# Fitting a minibinder to Spag6, one side chain at a time

A tyrosine sits near the middle of this site on Spag6 from Suessiales, where two helices of an 88-residue minibinder meet it. All structures and effects here come from prediction, not measurement, so real binding may differ.

Target, possibly a single domain: MCGNGSFCYVRQAYLQDFIRRWDLDDSVASQLRALNRAQLSEVMTCNIAQARNPSAMVKSRIRSVLARPSQAEFSAHQQTVEEYLARYNVDEAAQAEMRSAAPEVQLRVMEQELSNCRNPSAVLSSRIREISRGSR

Starting binder: ESEELEQLYYQFMFEFYNANEDELDDYFESEDEPDEKYYKKLEKELRKFVEDWLEKRGLDPDDPELRKKLIDEPMEEIFKKIKEFRKR

In silico complex, binder last:
């Protein structure tokens, strides 16, 4: 909730115009009204004009924004990724591909160990690409 | 108007309000009526913001539809909302 009466009023009125324009359902509208300024700004970057179901797109974006990790969690995640890569003998190209992948892709890839693979670099690259396609 | 232009309008307006919150609060909560100096200042900031915003997206800032939708209409809407707020 906004703390400033003037700007809070204007932002809520404009958000109501947005909700009405894209015919967002009441559940999504309630979630939007509860977001802080930074969260709302991030949600508003979605490609709503191209959505087949605008409410579903906005709801998914809200869930993503609310799940953002803290800086400490991000650093711990990066360390986990580096430990995984160090555990297996993968080439530099596969390591670079893993480091460049989105955090949720990295987590899914790390669910499987590479210890029994004849070619861990090829398996890692294939997993990253497969999971990246499925995460869209 | 196309749905894509309306999407751009909402994205732009939220970005502009968020980037200029402190200045806009001064306008909304001032006991003095906004004078020509404040209007010109706000218009200048809006135009600079719009031009940079459109260039980042590969859009032509001289396009008449974009200028109407992202400069003229936002200016009218902001001052309309200032007036409405002061009546409360």
């Amino acid at each position: 909730m906004c703390g400033n009466g003037s700007f809070c009023y204007v932002r809520q009125a404009y958000l109501q115009d947005f909700i009405r324009r894209w015919d967002l359902d009441d559940s999504v509208a309630s979630q939007l009204r509860a977001l802080n300024r930074a969260q709302l700004s991030e949600v508003m970057t979605c490609n709503i004009a191209q959505a087949r179901n605008p409410s579903a797109m906005v709801k998914s974006r809200i869930r993503s924004v609310l799940a953002r990790p803290s800086q400490a969690e991000f650093s711990a995640h990066q360390q986990t990724v580096e430990e995984y890569l160090a555990r297996y003998n993968v080439d530099e190209a596969a390591q670079a591909e893993m480091r460049s992948a989105a955090p949720e892709v990295q987590l899914r890839v790390m669910e499987q160990e590479l210890s029994n693979c004849r070619n861990p670099s090829a398996v890692l690259s294939s997993r990253i690409r497969e999971i990246s396609r499925g995460s869209r | 108007e196309s749905e894509e232009l309306e999407q751009l309008y909402y994205q732009f307006m939220f970005e502009f309000y968020n980037a200029n919150e402190d200045e806009l609060d001064d306008y909304f909560e001032s006991e003095d009526e906004p004078d020509e100096k404040y209007y010109k200042k706000l218009e200048k900031e809006l135009r600079k913001f719009v031009e940079d915003w459109l260039e980042k997206r590969g859009l032509d800032p001289d396009d008449p539809e974009l200028r109407k939708k992202l400069i003229d209409e936002p200016m009218e809407e902001i001052f309309k909302k200032i007036k409405e707020f002061r009546k409360r």

That tyrosine is target Tyr14. The binder's helix 1 runs past it, reaching from target Trp22 to Phe7, with helix 3 alongside. Each mutant carries swaps in the binder and is compared with the baseline, the best design so far.

## Along helices 1 and 3

Binder Asp25, in helix 1, grazes target Ser6 and Phe7, while Pro74, in helix 3, makes no lasting contact. Is binding impaired by D25N with P74N?

Result: No, predicted binding improves, and this becomes the baseline. Asn25 hydrogen-bonds to target Ser6 and packs against Phe7. A neutral amide may suit this spot, though Asn74, without lasting contacts, could contribute too.

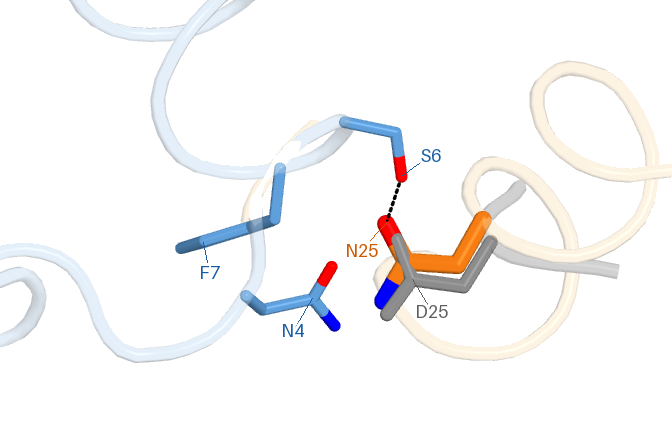
D25N beside target Ser6 and Phe7, with the old side chain gray, the new one orange and target residues blue. Dashes in these pictures mark polar contacts in a single prediction; the text goes by what most predictions agree on, which may be fewer bonds.

In helix 1, binder Glu6 pairs with target Arg21, Met13 touches Tyr14, Tyr17 meets Phe7, Val10 and Arg11, and Phe28 rests on Val10. Do E6Q, M13V, Y17R and F28A make a better, worse or equivalent binder?

Result: A far worse one, by prediction, with no reliable placement on the target. Losing a charge and two aromatic rings may be too much.

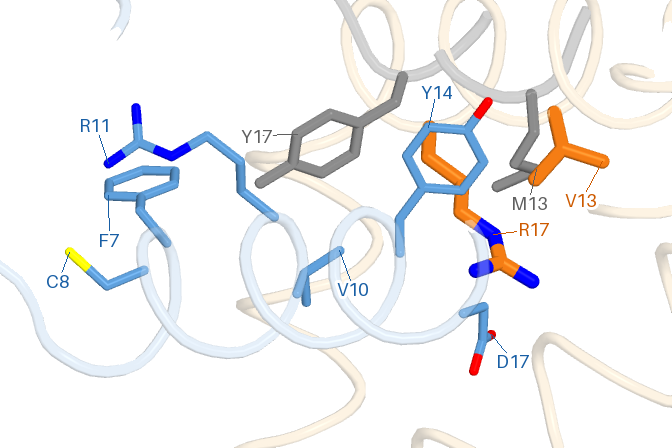
Y17R and M13V near target Phe7, Val10, Arg11 and Tyr14.

Binder Gln7 hydrogen-bonds to target Asn47 and the backbone of Ile48 and Ala49, and Asn18 to Ser41. On helix 3, binder Glu77 and Lys81 touch target Tyr14, the lysine also pairing with Asp17. Do Q7L, N18D, E77T and K81H gain affinity?

Result: No, predicted affinity plunges, and docking becomes uncertain. Several polar links are disturbed together, so no single swap can be blamed.

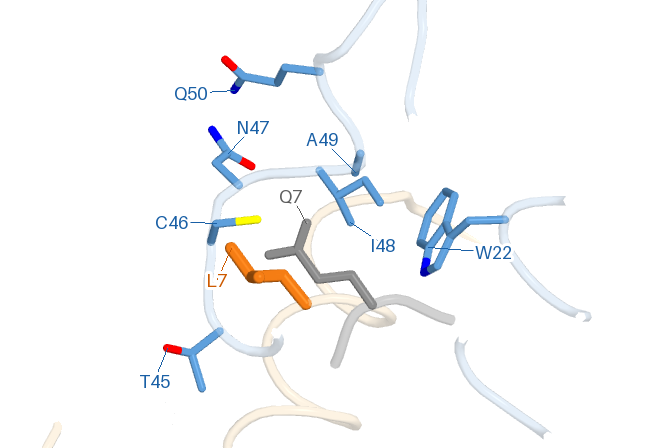
Q7L beside target Asn47, Ile48 and Ala49.

## The salt bridges

Binder Glu21 forms a salt bridge with target Arg37, as binder Lys81 does with target Asp17. Is complex formation favoured or disfavoured by E21Q with K81R?

Result: Disfavoured, in the model. Arg81 keeps its bridge but leaves target Tyr14, while neutral Gln21 keeps target Phe7 but loses its bridge. Either loss could matter.

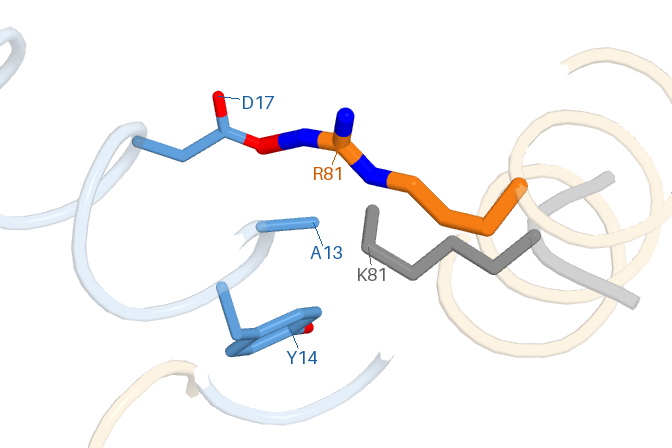
K81R near target Ala13, Tyr14 and Asp17.

Binder Glu6 and Glu21 pair with target Arg21 and Arg37, respectively. How do E6Q and E21I affect the favourability of binding?

Result: It is predicted to drop steeply, leaving no trustworthy complex. Both arginines lose an acidic partner, a plausible cause.

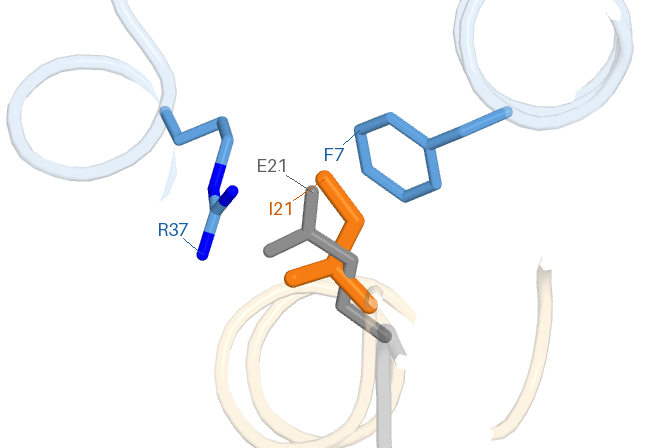
E21I beside target Phe7 and Arg37.

## The first half of helix 1

Binder Gln7 grips target residues 47 to 49, and binder Asn18 contacts target Arg37 and Ser41. Is binding impaired by Q7N with N18D?

Result: Yes, computed binding weakens. Asn7 only rests against target Ala49, and Asp18 has no stable partner. The shorter amide probably cannot reach glutamine's hydrogen-bond partners.

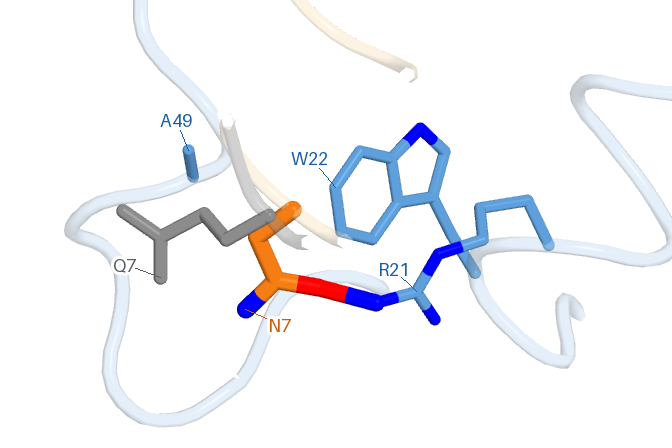
Q7N near target Arg21, Trp22 and Ala49, with the old binder overlaid on the new pose.

Binder Tyr10 lies against target Asp17, Phe18 and Arg21. Is Y10T better, worse or equivalent?

Result: Far worse in the prediction, with no convincing bound arrangement. Small, branched threonine presumably cannot cover the surface that the ring does.

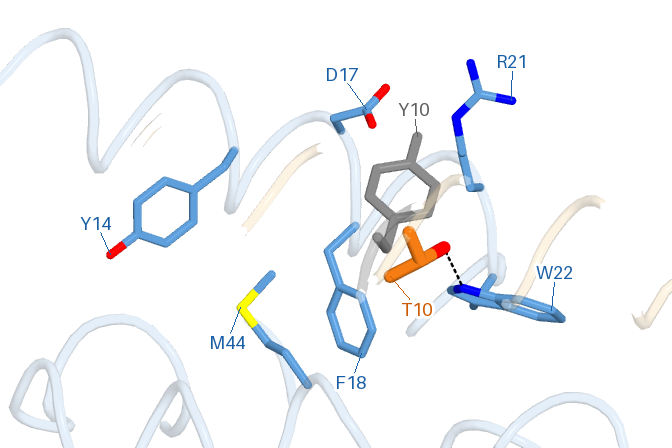
Y10T facing target Asp17, Phe18 and Arg21.

Binder Gln7 both packs and hydrogen-bonds along target Asn47, Ile48 and Ala49. Does Q7L alone gain affinity?

Result: No, modelled affinity falls sharply, and the binder has no dependable placement. Leucine offers similar bulk but no side-chain hydrogen bonds, suggesting that those bonds matter.

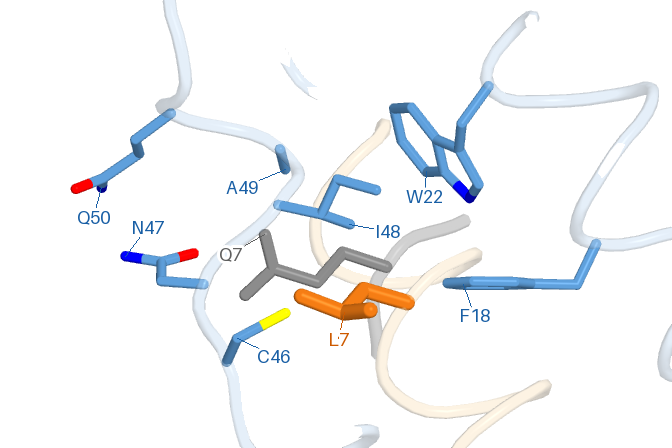
Q7L against target Asn47, Ile48 and Ala49.

## Around the central tyrosine and the flanks

Binder Ile78, in helix 3, only brushes target Tyr14. Does I78M favour or disfavour the complex?

Result: The complex is predicted to be strongly favoured, and Met78 joins the baseline. It packs against target Tyr14, probably because a long, flexible side chain reaches further than a branched one. Binder Tyr9 also gains contact with that ring and binder Glu4 bonds to target Gln50, although binder Glu29 lets go of target Ser6.

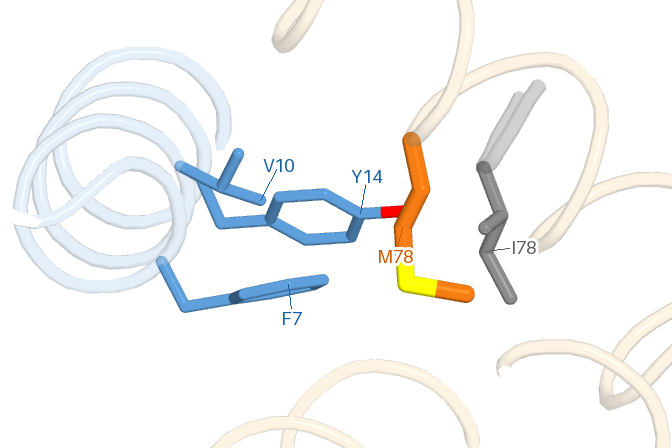
I78M near target Phe7, Val10 and Tyr14.

Binder Glu3 skims target Arg21, Trp22 and Ala49, and binder Tyr10 packs against target Asp17 and Phe18. How do E3D and Y10F affect the favourability of binding?

Result: It is essentially unaffected in the model, so the baseline stays. Asp3 bridges to target Arg21, and Phe10 keeps the ring's packing, while a few contacts fade elsewhere. The ring seems to matter more than its hydroxyl.

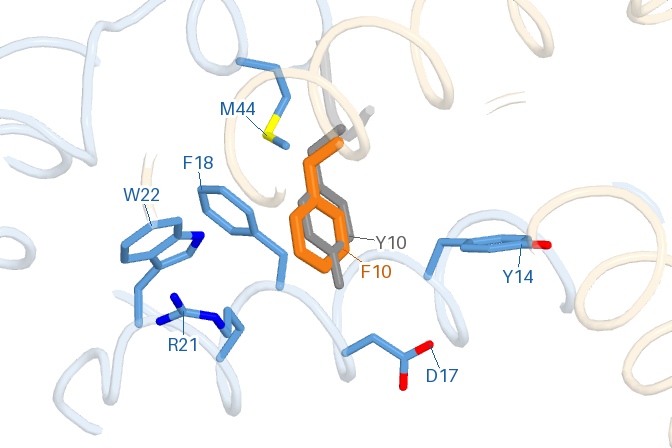
Y10F beside target Asp17, Phe18 and Arg21.

Binder Glu4 bonds to target Gln50, and Leu24 touches Phe7. Binder Glu84 grazes target Tyr9, while Phe85 covers Gly5, Ser6 and Tyr9. Is binding impaired by E4A, L24I, E84I and F85Y?

Result: Yes, severely, the model predicts. Ala4 loses the hydrogen bond, Ile24 leaves target Phe7, and Tyr85 loses target Gly5, while Ile84 stays marginal. The losses may add up.

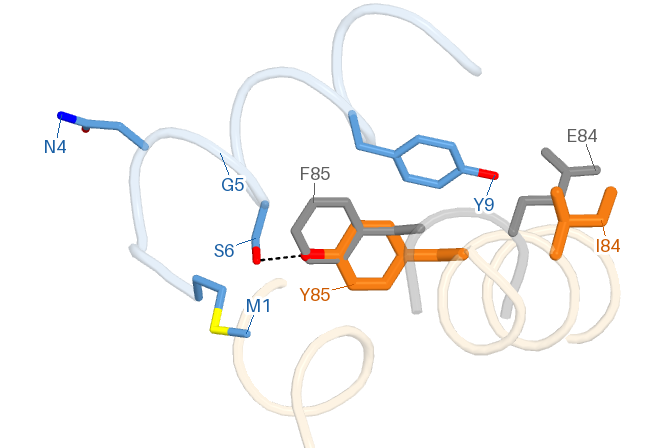
F85Y and E84I near target Gly5, Ser6 and Tyr9.

Binder Gln7 holds target residues 47 to 49, Tyr17 and Glu77 touch Tyr14, and Glu21 now bridges Arg11 and Arg37. Are Q7T, Y17W, E21F and E77I together better, worse or equivalent?

Result: Far worse, by prediction, and the binder cannot be placed reliably. Hydrophobic bulk seems a poor substitute for the polar links removed.

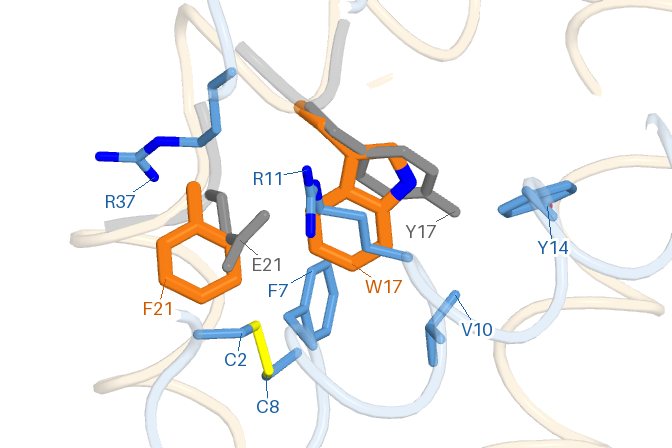
Y17W and E21F near target Phe7, Arg11, Tyr14 and Arg37.

Binder Lys81 packs against target Val10, Ala13 and Tyr14 and pairs with Asp17. Binder Phe85 covers target Gly5, Ser6 and Tyr9. Do K81Q and F85L gain affinity?

Result: No, expected affinity drops heavily, with no credible docking. Helix 3 gives up a charge and a ring, possibly its main footholds.

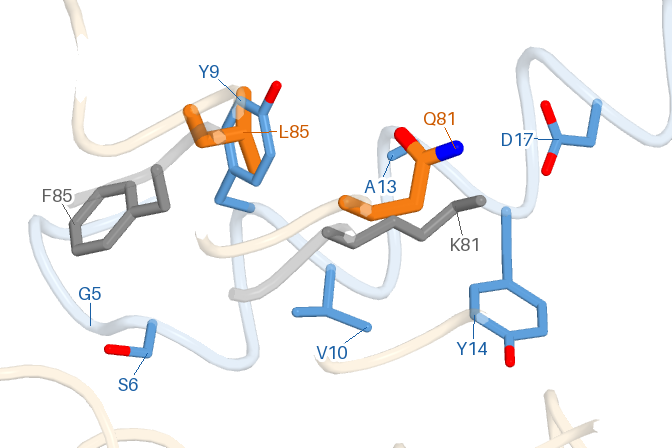
K81Q and F85L near target Tyr9, Tyr14 and Asp17, with the mutant overlaid on the baseline's pose.

Binder Phe28 and Leu42 (helix 2) touch target Phe7, Asn74 now bonds to Tyr14, and Phe85 meets Tyr9. Do F28L, L42M, N74F and F85M favour or disfavour the complex?

Result: They strongly disfavour it in the prediction. Leu28 and Met42 lose target Phe7, and Phe74 hardly reaches Tyr14, though Met85 keeps Tyr9. Looser packing around target Phe7 and Tyr14 is a likely cost.

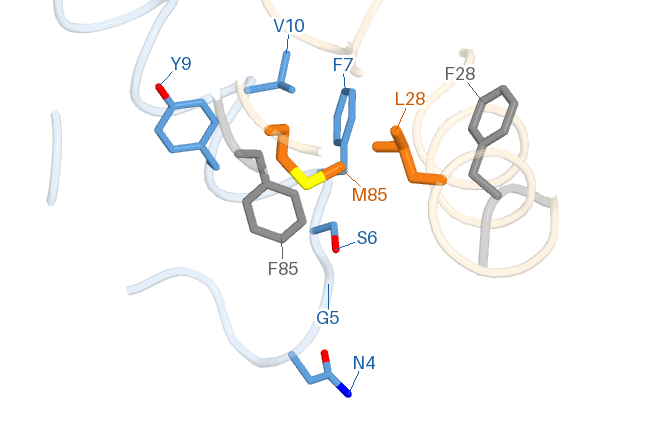
F85M and F28L near target Ser6, Phe7, Tyr9 and Val10.

Binder Glu21 bridges target Arg11 and Arg37, Phe28 touches Phe7, Glu77 sits near like-charged Asp17, and Phe85 spans Gly5, Ser6 and Tyr9. How do E21Y, F28Y, E77Q and F85L affect the favourability of binding?

Result: Computed favourability goes far down. Tyr28 keeps its packing, but Tyr21 forms neither bridge and Leu85 retains only target Tyr9. Any relief of repulsion by Gln77 is apparently outweighed.

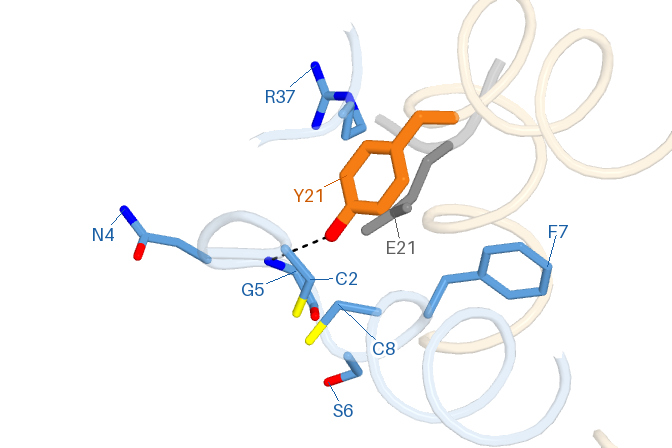
E21Y near target Phe7, Cys8 and Arg37.

Binder Glu3 skims target Trp22, Tyr10 meets Asp17 and Phe18, and Gln11 bonds to the backbone of Met44 and Thr45. Binder Tyr38, in helix 2, has no lasting contact. Is binding impaired by E3R, Y10Q, Q11R and Y38V?

Result: Yes, predicted binding is much weaker. Arg3, Gln10 and Arg11 all find hydrogen bonds, but the binder shifts and loses packing elsewhere. New bonds may not make up for the missing ring at position 10.

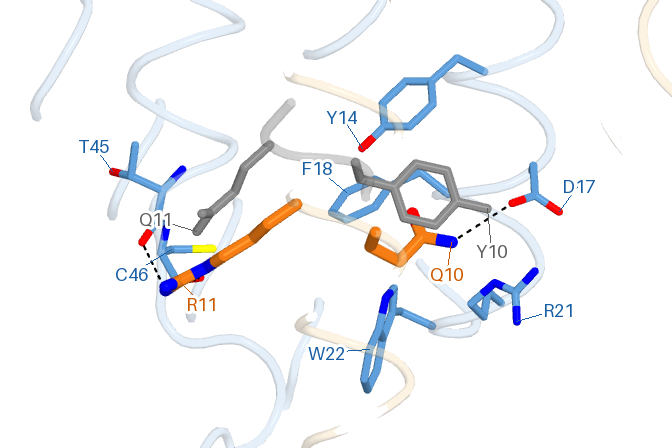
Y10Q and Q11R near target Asp17, Phe18, Thr45 and Cys46.

Binder Lys37, in helix 2, has no steady target partner. Near the binder's C-terminus, Ile82 touches target Phe7, while Phe85 and Arg88 meet target Tyr9. Do K37R, I82L, F85Y and R88Q make a better, worse or equivalent binder?

Result: A better one, by prediction, and all four swaps are kept. Leu82 spreads across target Ser6, Phe7 and Val10, while Tyr85 and Gln88 preserve their predecessors' contacts. Leucine's wider packing may explain the gain, but no mutant isolates it.

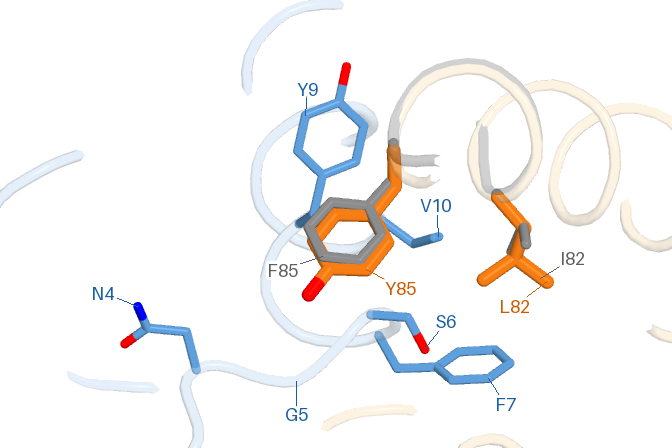
F85Y and I82L beside target Ser6, Phe7, Tyr9 and Val10.

## What this surface wants

The best design carries D25N, K37R, P74N, I78M, I82L, F85Y and R88Q. It is predicted to bind far better than the start, with a confidently modelled interface.

Final binder: ESEELEQLYYQFMFEFYNANEDELNDYFESEDEPDERYYKKLEKELRKFVEDWLEKRGLDPDDPELRKKLIDENMEEMFKKLKEYRKQ

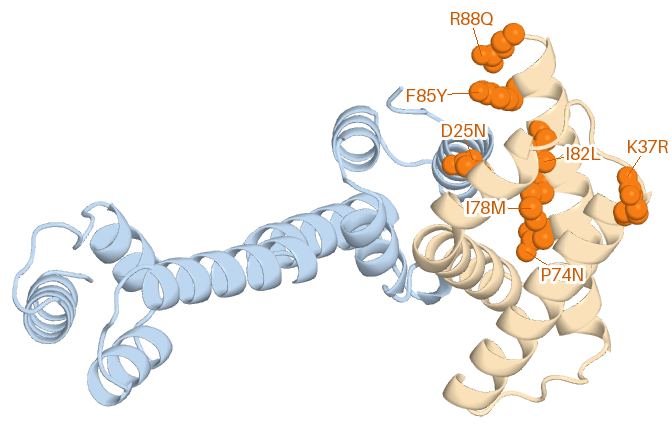
The final complex, with the target pale blue, the binder pale orange and changed side chains as orange spheres.

The predictions favor glutamine at binder position 7 to hydrogen-bond with target residues 47 to 49, an aromatic ring at 10 against target Phe18, and methionine at 78, although its contact with target Tyr14 is no longer steady in the final model. Single swaps support these three choices. Binder Phe14, never varied, packs among target Tyr14, Leu15, Leu40 and Met44.

Grouped swaps give softer guidance. They favor acids at binder positions 6 and 21 facing the target's arginines, and lysine at 81 facing target Asp17. They also point to asparagine at 25 and 74, leucine at 82, and rings at 17, 28 and 85, over the patch from target Gly5 to Tyr14.

The changes to avoid, going by these predictions, are shortening binder Gln7 or making it hydrophobic, neutralising the salt bridges, and trading interface rings for smaller side chains.